# Fitting a minibinder to the strand and helix of HypA

A protein surface that mixes backbone amides, charged side chains and hydrocarbon poses an awkward chemical problem: a partner must cover the greasy parts while repaying every polar group it takes out of water. This site on the bacterial hydrogenase maturation factor HypA presented such a mixture, spread over a β-strand and a neighboring helix.

The target sequence: MHEVGITRSIIEIAERSARDQGASKILSVTVEIGALSGVMAEAVEFCFEACSCGTFLEGATLIIEQIAGRGRCRECGTEAAIDTFTFACPACGEFALDRLQGDELRIREMEID

The starting minibinder, 63 residues long: KRKKIKIFFNLVFVYIKLILEAALDKAKGNGDAKEIIKEIMEAVEKAQEMMQQFFQEEAEEDD

Co-folded model of the target and the binder:
Amino acid sequence: MHEVGITRSIIEIAERSARDQGASKILSVTVEIGALSGVMAEAVEFCFEACSCGTFLEGATLIIEQIAGRGRCRECGTEAAIDTFTFACPACGEFALDRLQGDELRIREMEID
Amino acid sequence: KRKKIKIFFNLVFVYIKLILEAALDKAKGNGDAKEIIKEIMEAVEKAQEMMQQFFQEEAEEDD
Repeated sequence: MHEVGITRSIIEIAERSARDQGASKILSVTVEIGALSGVMAEAVEFCFEACSCGTFLEGATLIIEQIAGRGRCRECGTEAAIDTFTFACPACGEFALDRLQGDELRIREMEID
Repeated sequence: KRKKIKIFFNLVFVYIKLILEAALDKAKGNGDAKEIIKEIMEAVEKAQEMMQQFFQEEAEEDD
């Protein structure tokens, strides 16, 4: 149920930010969710529809940008697409992958009126 | 009038806090484990506040 808690936090933070700006309406909220984050974008979308009812975000569009996992090997320098089960460099086999992207879990921006 | 607001709010600390809350619930009856988990939660919240302040300062400099 982590996605429910994350979704409620998104709503709370967006409401607070909108109030600080004196907004009359929230049109959209953009969230980045990396493939390696452990958070399912589809579950957040589902929770948002239910959790936003009765809040300042009711009727707002949730925009989720899913970010693919990429890594670079410290030993051979190869960049590769990775998932949560990728531990070894696909080119050289060393356990030396550094994640370049895919760990994102953040609110990036919102659009207000 | 429409406008876009850059928030740059990192939710990783929220996710970690949710995991720690579940661990705290499982630690009932173990006071030492509960205290350690609470100390970690406090550190995570402090790190989240520091990270958020850093992003806010960068946004102001770009104006």

All structures here were modeled, so every effect on binding is a prediction and not a measurement. Each mutant was made from the running best and compared with it.

## The binder's N-terminal strands and first helix

Mutant 1, Lys3Leu, was predicted to be neutral and was not kept. The starting design had no reliable placement on HypA, leaving no earlier contacts for comparison. Leu3, in the binder's first strand, lay against target Ile112 and paired with its backbone, but this brought no evident gain.

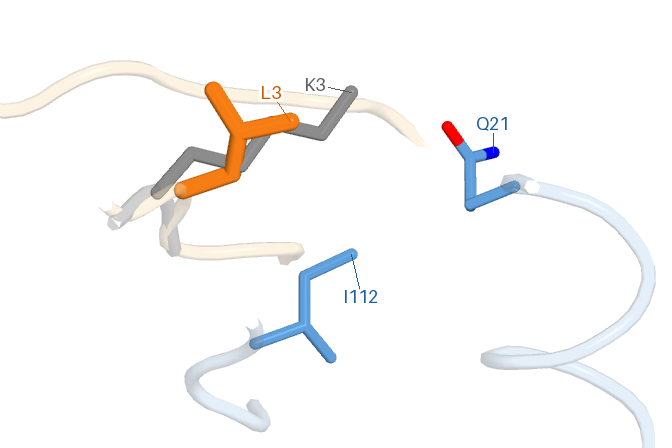
Lys3Leu near target Gln21 and Ile112, with the old side chain in gray, the new one in orange and target residues in blue. Dashes in these pictures mark polar contacts in a single prediction; only those that persist from model to model count as bonds in the text.

Mutant 2 combined Arg2Leu, Ile7Thr, Tyr15Glu and Leu18Tyr, and it underperformed the starting design in silico. The first two mutations lay in loops and the others in the first helix. Neither design docked convincingly, so contacts could not explain the decline, and the start remained the running best.

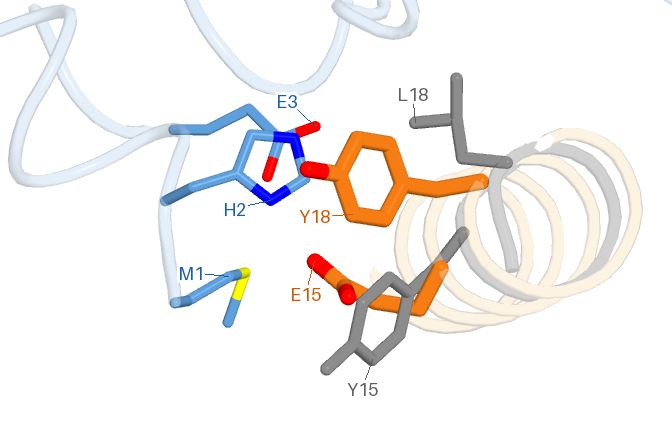
Tyr15Glu and Leu18Tyr near target Met1, His2 and Glu3, with the old binder laid onto the new pose.

With Lys3Arg, Phe9Tyr and Val12Arg in mutant 3, predicted affinity increased. The previously ill-defined complex now had a clear arrangement. Binder Arg3 hydrogen-bonded to the side chain and backbone of target Gln21, while resting on target Ile112 and pairing with its backbone. Tyr9, in the binder's second strand, covered target Ile13 and Ile107 and made a backbone hydrogen bond with the latter. From the first helix, Arg12 bonded to the backbone of target Ser37 and Asp103 and leaned on Ser37 and Leu105.

Arginine's long reach and multiple hydrogen-bond donors may have helped fix the binder in place, although no mutation was tested alone. All three were carried forward.

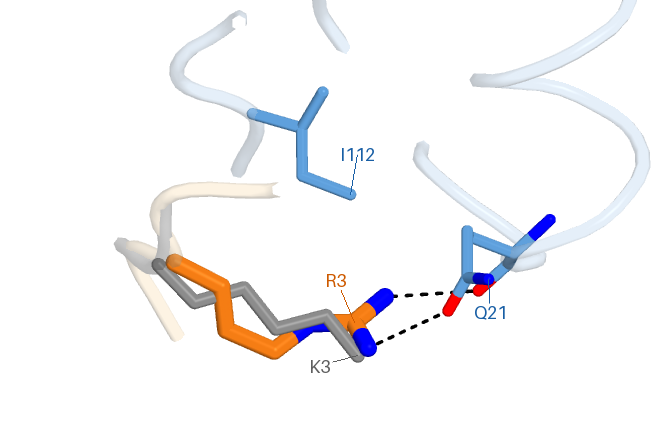
Lys3Arg with target Gln21 and Ile112.

Lys4Arg, mutant 4, was predicted to be tolerated, without enough effect to be kept. In the first strand, Lys4 had touched target Glu111, whereas Arg4 lay against target Glu109 and formed a salt bridge. Surface ion pairs compete with water, which might explain the lack of benefit.

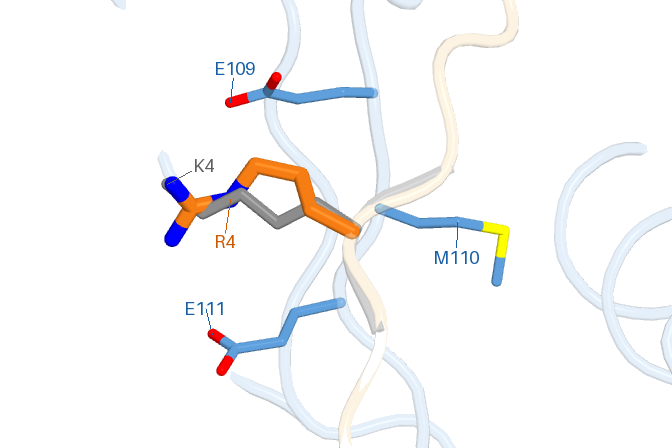
Lys4Arg beside target Glu109, Met110 and Glu111.

Mutant 5 carried Ile7Val, Tyr9Trp and Leu11Val. It was predicted to destabilize the complex severely and was discarded. Ile7, between the binder's strands, had contacted target Ile107, Glu109 and Met110. Leu11, in the first helix, had nestled among target Ile10, Leu105, Arg106 and Ile107. The mutant had no dependable binding mode. Shorter valines may have left gaps, or tryptophan may have crowded the space that Tyr9 had filled.

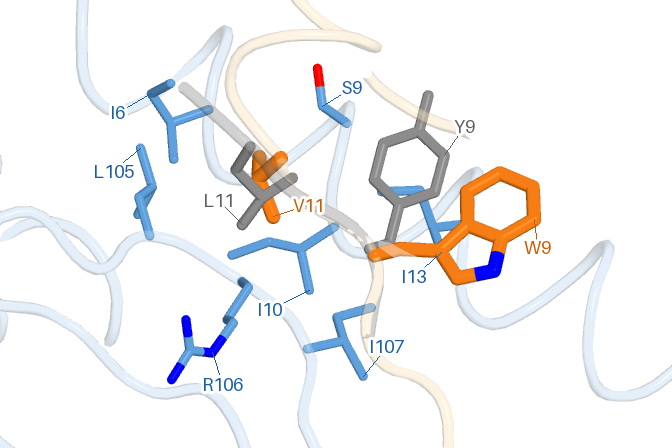
Leu11Val and Tyr9Trp among target Ile6, Ile10, Ile13, Leu105 and Ile107.

Predicted affinity was essentially unchanged by Arg2Phe in mutant 6. In the binder's N-terminal loop, Arg2 had rested on target Leu27, and Phe2 extended this contact to Glu111, Ile112 and Asp113. A broader footprint here was apparently not enough to help, and Arg2 stayed.

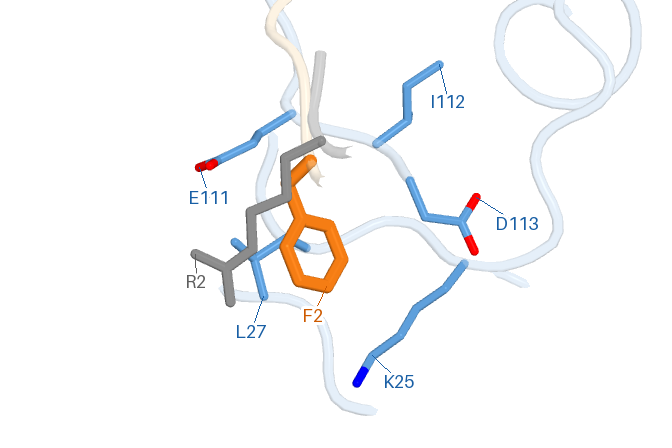
Arg2Phe near target Leu27, Glu111, Ile112 and Asp113.

Mutant 7 brought together Lys1Met, Arg3Ala, Arg12Leu and Ile19Val, and predicted affinity decreased sharply. Binder Lys1 had only grazed target Ile112 and Asp113, while Ile19 in the first helix had met target His2. The mutant could not be placed reliably and was dropped. Losing the arginines' side-chain hydrogen bonds was a plausible cause, since neither alanine nor leucine can replace them, but the four effects could not be separated.

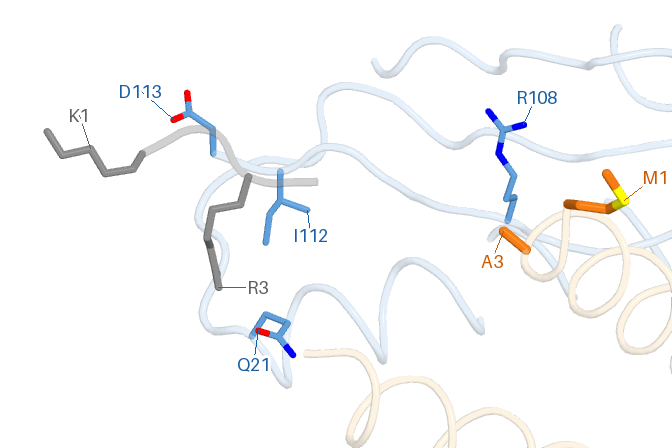
Arg3Ala and Lys1Met near target Gln21, Ile112 and Asp113, with the mutant laid onto the earlier design's pose.

## The seam between the target's helix and strand

Leu11Glu, Arg12His and Leu18Ser, all in the first helix of mutant 8, were together predicted to be highly damaging and were rejected. Binder Leu18 had covered His2, Gly5 and Ile6 of the target helix, and Leu11 had occupied the nonpolar seam between that helix and the strand. No well-defined interface remained. A carboxylate would probably be costly to bury in the seam, while serine offered little packing surface and histidine lacked arginine's reach.

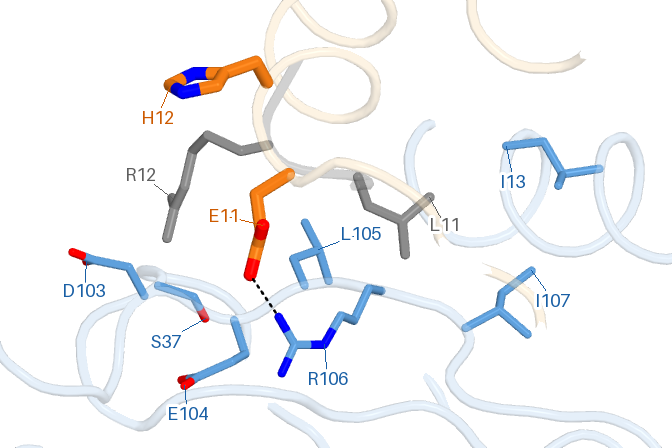
Leu11Glu and Arg12His with target Ile13, Ser37, Asp103, Leu105 and Ile107.

Mutant 9, with Tyr9Thr, Leu11Lys and Ile19Val, underperformed the running best in silico and was set aside. Its position on the target was uncertain. Lysine brought a charge to the position that had faced target Ile10 and Ile107, and the smaller threonine and valine may have covered target Ile13 and His2 less well. Both signs of charge at binder position 11 had now accompanied a loss, though always with other mutations.

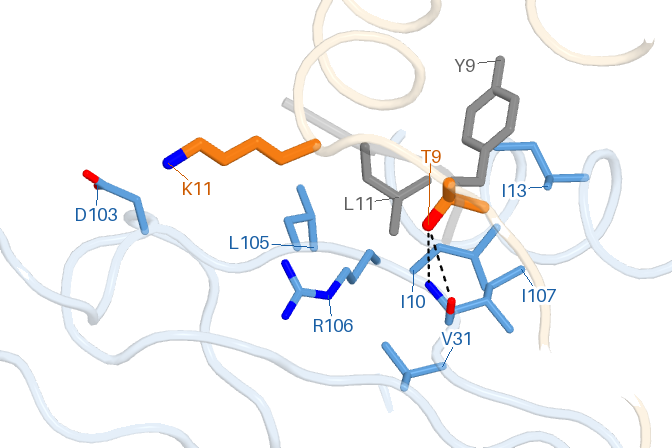
Leu11Lys and Tyr9Thr near target Ile10, Ile13, Leu105 and Ile107.

## Along the target's strand

The charge reversal Lys4Glu in mutant 10 was predicted to be neutral, and the running best stood. Where Lys4 had touched target Glu111, Glu4 sat against the like-charged Glu109. Since lysine, arginine and glutamate all fared similarly, charge seemed to matter little at this position.

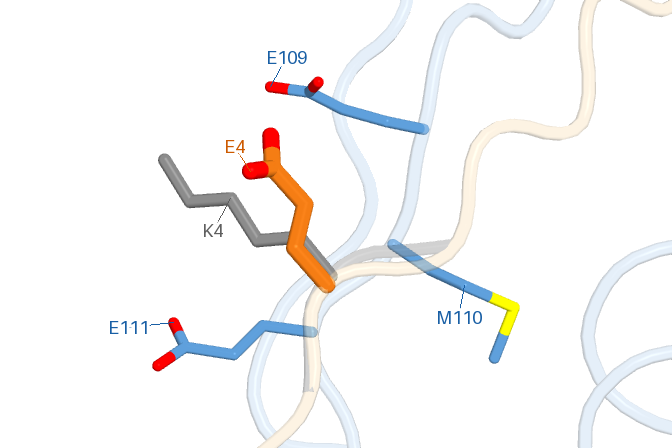
Lys4Glu beside target Glu109, Met110 and Glu111.

Mutant 11 introduced Ile7Leu, Phe8Glu and Ala59Leu, and it outperformed the running best in silico. Leu7 retained the packing on target Ile107 and Met110 and the backbone bond to Arg108, but no longer touched Glu109. In the second strand, Glu8 preserved Phe8's backbone pairing with target Ile107 and Arg108 and its contact with Arg108, and added a salt bridge to Arg106. Position 59, in the binder's second helix, had no persistent target contact before or after.

An acid beside the target's arginines made chemical sense, but its share of the gain was unknown. All three mutations were retained.

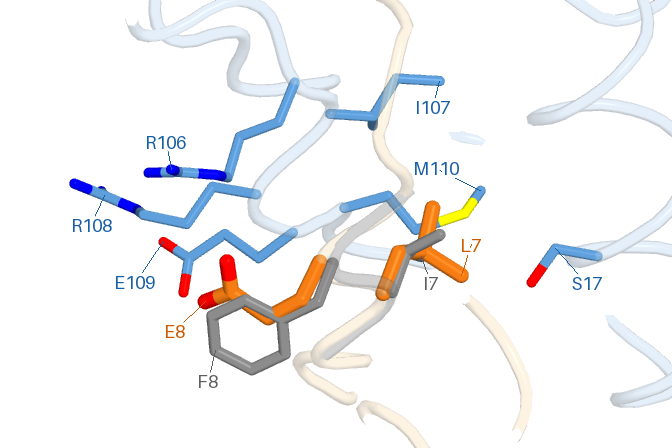
Ile7Leu and Phe8Glu along target Arg106, Ile107, Arg108, Glu109 and Met110.

Arg3Met, Tyr9Ser, Val14Ala and Ile19Met made up mutant 12, a set predicted to be strongly deleterious. The model no longer settled on a binding mode, and none was kept. Methionine could not reproduce Arg3's hydrogen bond to the backbone of target Gln21, and serine removed the ring that had covered target Ile13 and Ile107. The first-helix contacts of Val14 with target Ser9 and Ile19 with target His2 may also have suffered.

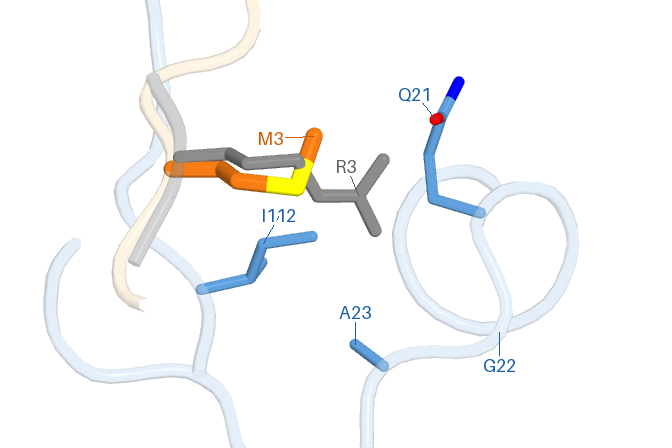
Arg3Met near target Gln21, Gly22, Ala23 and Ile112.

For mutant 13, carrying Arg3Trp, Tyr9Glu and Leu11Trp, predicted affinity decreased steeply, and the running best was unchanged. No trustworthy contacts emerged. Glutamate was presumably a poor partner for the target isoleucines beneath Tyr9, and tryptophan may have been too bulky for Leu11's place beside target Ile10 and Leu105. The guanidinium that had reached target Gln21 was gone as well.

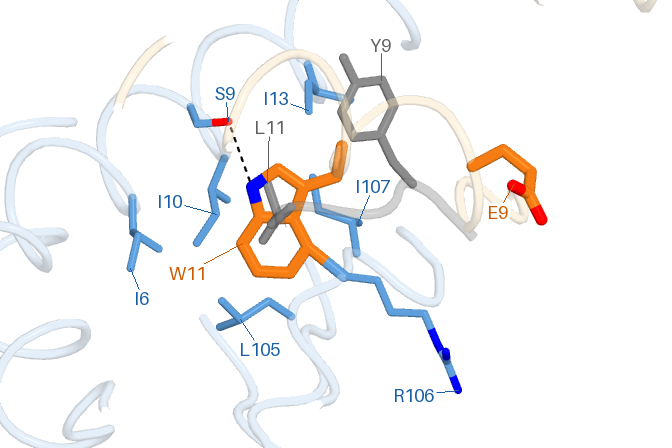
Leu11Trp and Tyr9Glu among target Ile6, Ile10, Ile13, Leu105 and Ile107.

## The target's helix and the binder's two ends

Mutant 14 changed the binder's C-terminal residue, Asp63Gln, and predicted affinity held about level. Neither side chain engaged the target consistently. Elsewhere, binder Tyr15 picked up a contact with target Val39 to no clear advantage, and the mutation was not adopted.

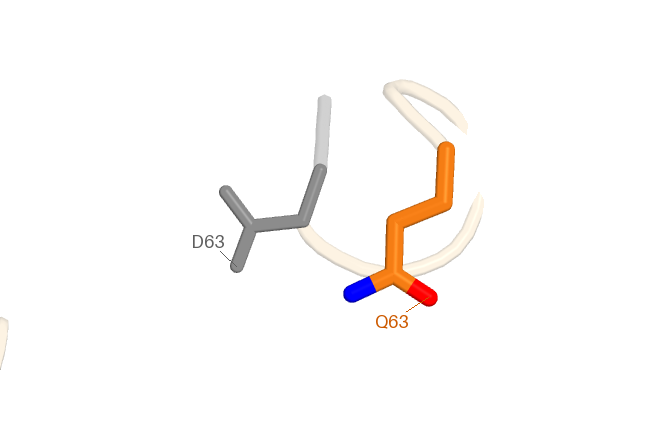
Asp63Gln, with no target residue close enough to be drawn.

In mutant 15, the combination of Arg2Pro, Tyr15Leu, Gln52Asp and Asp62Gln was predicted to stabilize the complex, and it became the running best. Pro2 rested on target Leu27 as Arg2 had. Tyr15 had contacted target His2 and Ile6, and Leu15 added Val39 and Leu105, suggesting that a branched aliphatic side chain fitted this hydrophobic patch better. Positions 52 and 62 in the second helix remained without lasting target contacts.

Other parts of the interface adjusted too. Binder Val14 reached target Ile6, binder Leu59 settled onto target Ser17 and Gln21, and Glu8 lost its salt bridge to target Arg106. The gain could not be assigned to any single mutation.

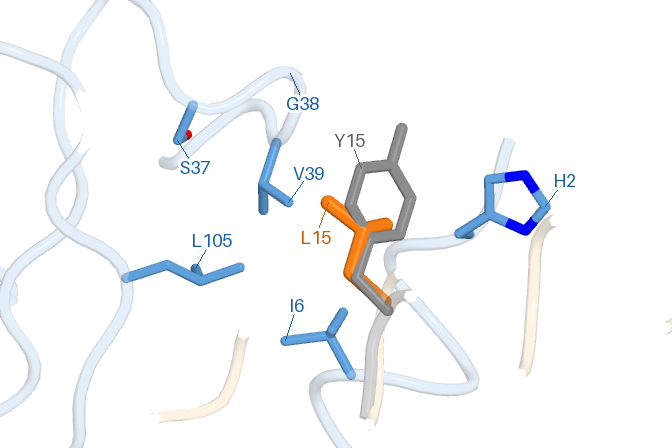
Tyr15Leu with target His2, Ile6, Val39 and Leu105.

Mutant 16, with Pro2Ile, Arg3Phe and Glu8Val, underperformed in silico by a wide margin and was discarded. Ile2 still met target Leu27. Phe3 maintained the packing and backbone pairing with target Ile112 but lost the hydrogen bonds to Gln21. Val8 merely brushed the target strand, without Glu8's backbone bonds to Ile107 and Arg108.

Binder Leu7 also came away from target Glu109 and Met110, and Leu59 from target Ser17. New contacts of binder Lys4 with target Glu109 and binder Arg12 with target Leu105 did not compensate. The pattern suggested that the paired strands had partly peeled apart.

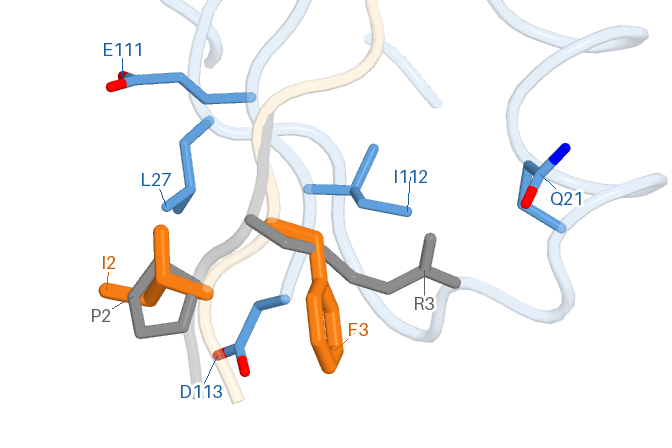
Arg3Phe and Pro2Ile near target Gln21, Leu27, Glu111 and Ile112.

Arg3Gln, Arg12Glu and Leu59Ile, combined in mutant 17, were predicted to be deleterious and were not retained. Gln3 kept only the backbone bond to target Ile112, losing the packing there and the bonds to Gln21. Glu12 could not donate the hydrogen bond that Arg12 had made to the backbone of target Asp103, and it scarcely reached Asp103 or Leu105. Ile59 only skimmed target Gln21, where Leu59 had lain against both Ser17 and Gln21. Any of these losses could have contributed.

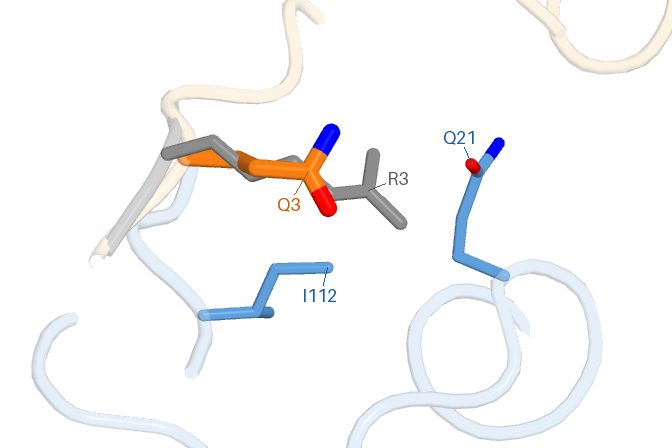
Arg3Gln with target Gln21 and Ile112.

Mutant 18 repeated Asp63Gln on the current running best, where it was predicted to be beneficial and was kept. Asp63 had made only glancing contact with target Gln21, but Gln63 lay against it and hydrogen-bonded to the backbone of target Asp20. Binder Glu8 regained its salt bridge to target Arg106, and binder Phe55 met target Ile13.

A neutral amide can donate a hydrogen bond where a carboxylate cannot, and it avoids repulsion from a nearby acid. The contrast with mutant 14 suggested that this mattered only once the intervening mutations had brought the binder's tail within reach of the target helix.

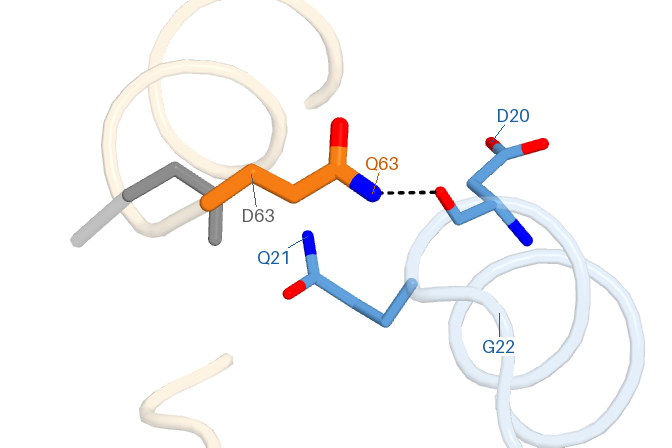
Asp63Gln near target Asp20, Gln21 and Gly22.

Mutant 19 combined Ile5Ala, Glu8Ser, Tyr9Ile and Phe55Tyr. It was predicted to destabilize the complex greatly and was rejected. In the first strand, Ile5 had contacted target Gln21, Met110 and Ile112, whereas Ala5 reached only Met110. Ser8 lost the salt bridge to target Arg106 and the packing on Arg108, Ile9 covered target Ile13 but no longer Ile107, and Tyr55 lost its hold on Ile13.

Contacts from binder Leu7, Gln56 and Leu59 to target Glu109, Asp20 and Ser17, respectively, also disappeared. The backbone hydrogen bonds at binder positions 5, 8 and 9 all survived, implying that strand pairing needed the support of well-fitted side chains.

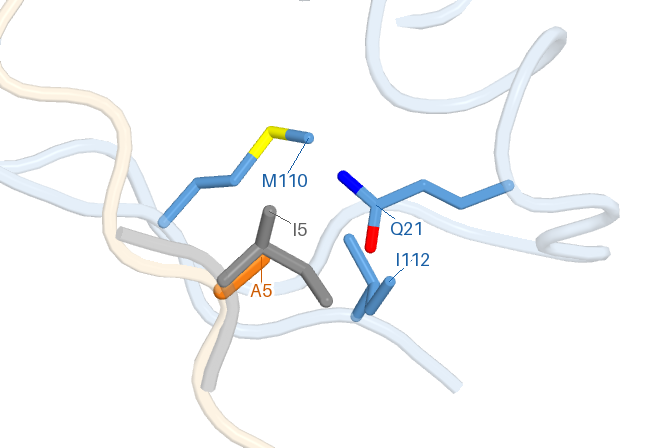
Ile5Ala with target Gln21, Met110 and Ile112.

## The interface as a whole

The overall best was mutant 18, which far outperformed the starting design in silico and had a confidently modeled interface. It carried Arg2Pro, Lys3Arg, Ile7Leu, Phe8Glu, Phe9Tyr, Val12Arg, Tyr15Leu, Gln52Asp, Ala59Leu, Asp62Gln and Asp63Gln.

Its sequence: KPRKIKLEYNLRFVLIKLILEAALDKAKGNGDAKEIIKEIMEAVEKAQEMMDQFFQEELEEQQ

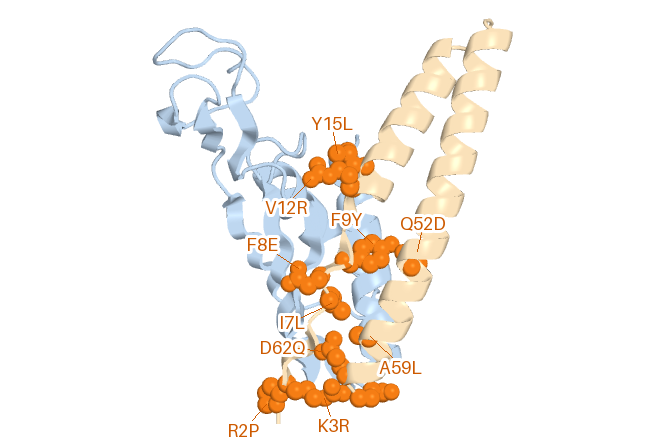
The whole final complex, with the target in pale blue, the binder in pale orange and side chains that differ from the start as orange spheres.

The predictions favored a binder that paired its backbone with the target strand from Leu105 to Ile112 and covered the adjoining hydrophobic surface. Binder Ile5 and Leu7 supplied aliphatic bulk around target Met110, Tyr9 laid a ring across target Ile13 and Ile107, and Leu11 filled the seam by target Ile10. In the first helix, Val14, Leu15, Leu18 and Ile19 formed a nonpolar face against the target's N-terminal region, while Phe55 and Leu59 in the second helix met the target helix farther along.

At the margins, the favored designs used long hydrogen-bond donors: Arg3 for target Gln21, Arg12 for the backbone of target Asp103, and Gln56 and Gln63 for target Asp20. Glutamate at binder position 8 complemented target Arg106, although its salt bridge came and went. Binder positions 2 and 4 accepted quite different side chains.

The predictions disfavored mutants that replaced Arg3 or Arg12, exchanged Tyr9 for a smaller, charged or bulkier residue, altered the size or charge of Leu11, or trimmed the neighboring hydrophobic side chains. Those warnings all came from combined mutations, so they supported the overall pattern more firmly than a rule for any one position: paired strands, a closely fitted nonpolar center and hydrogen-bond donors at either end.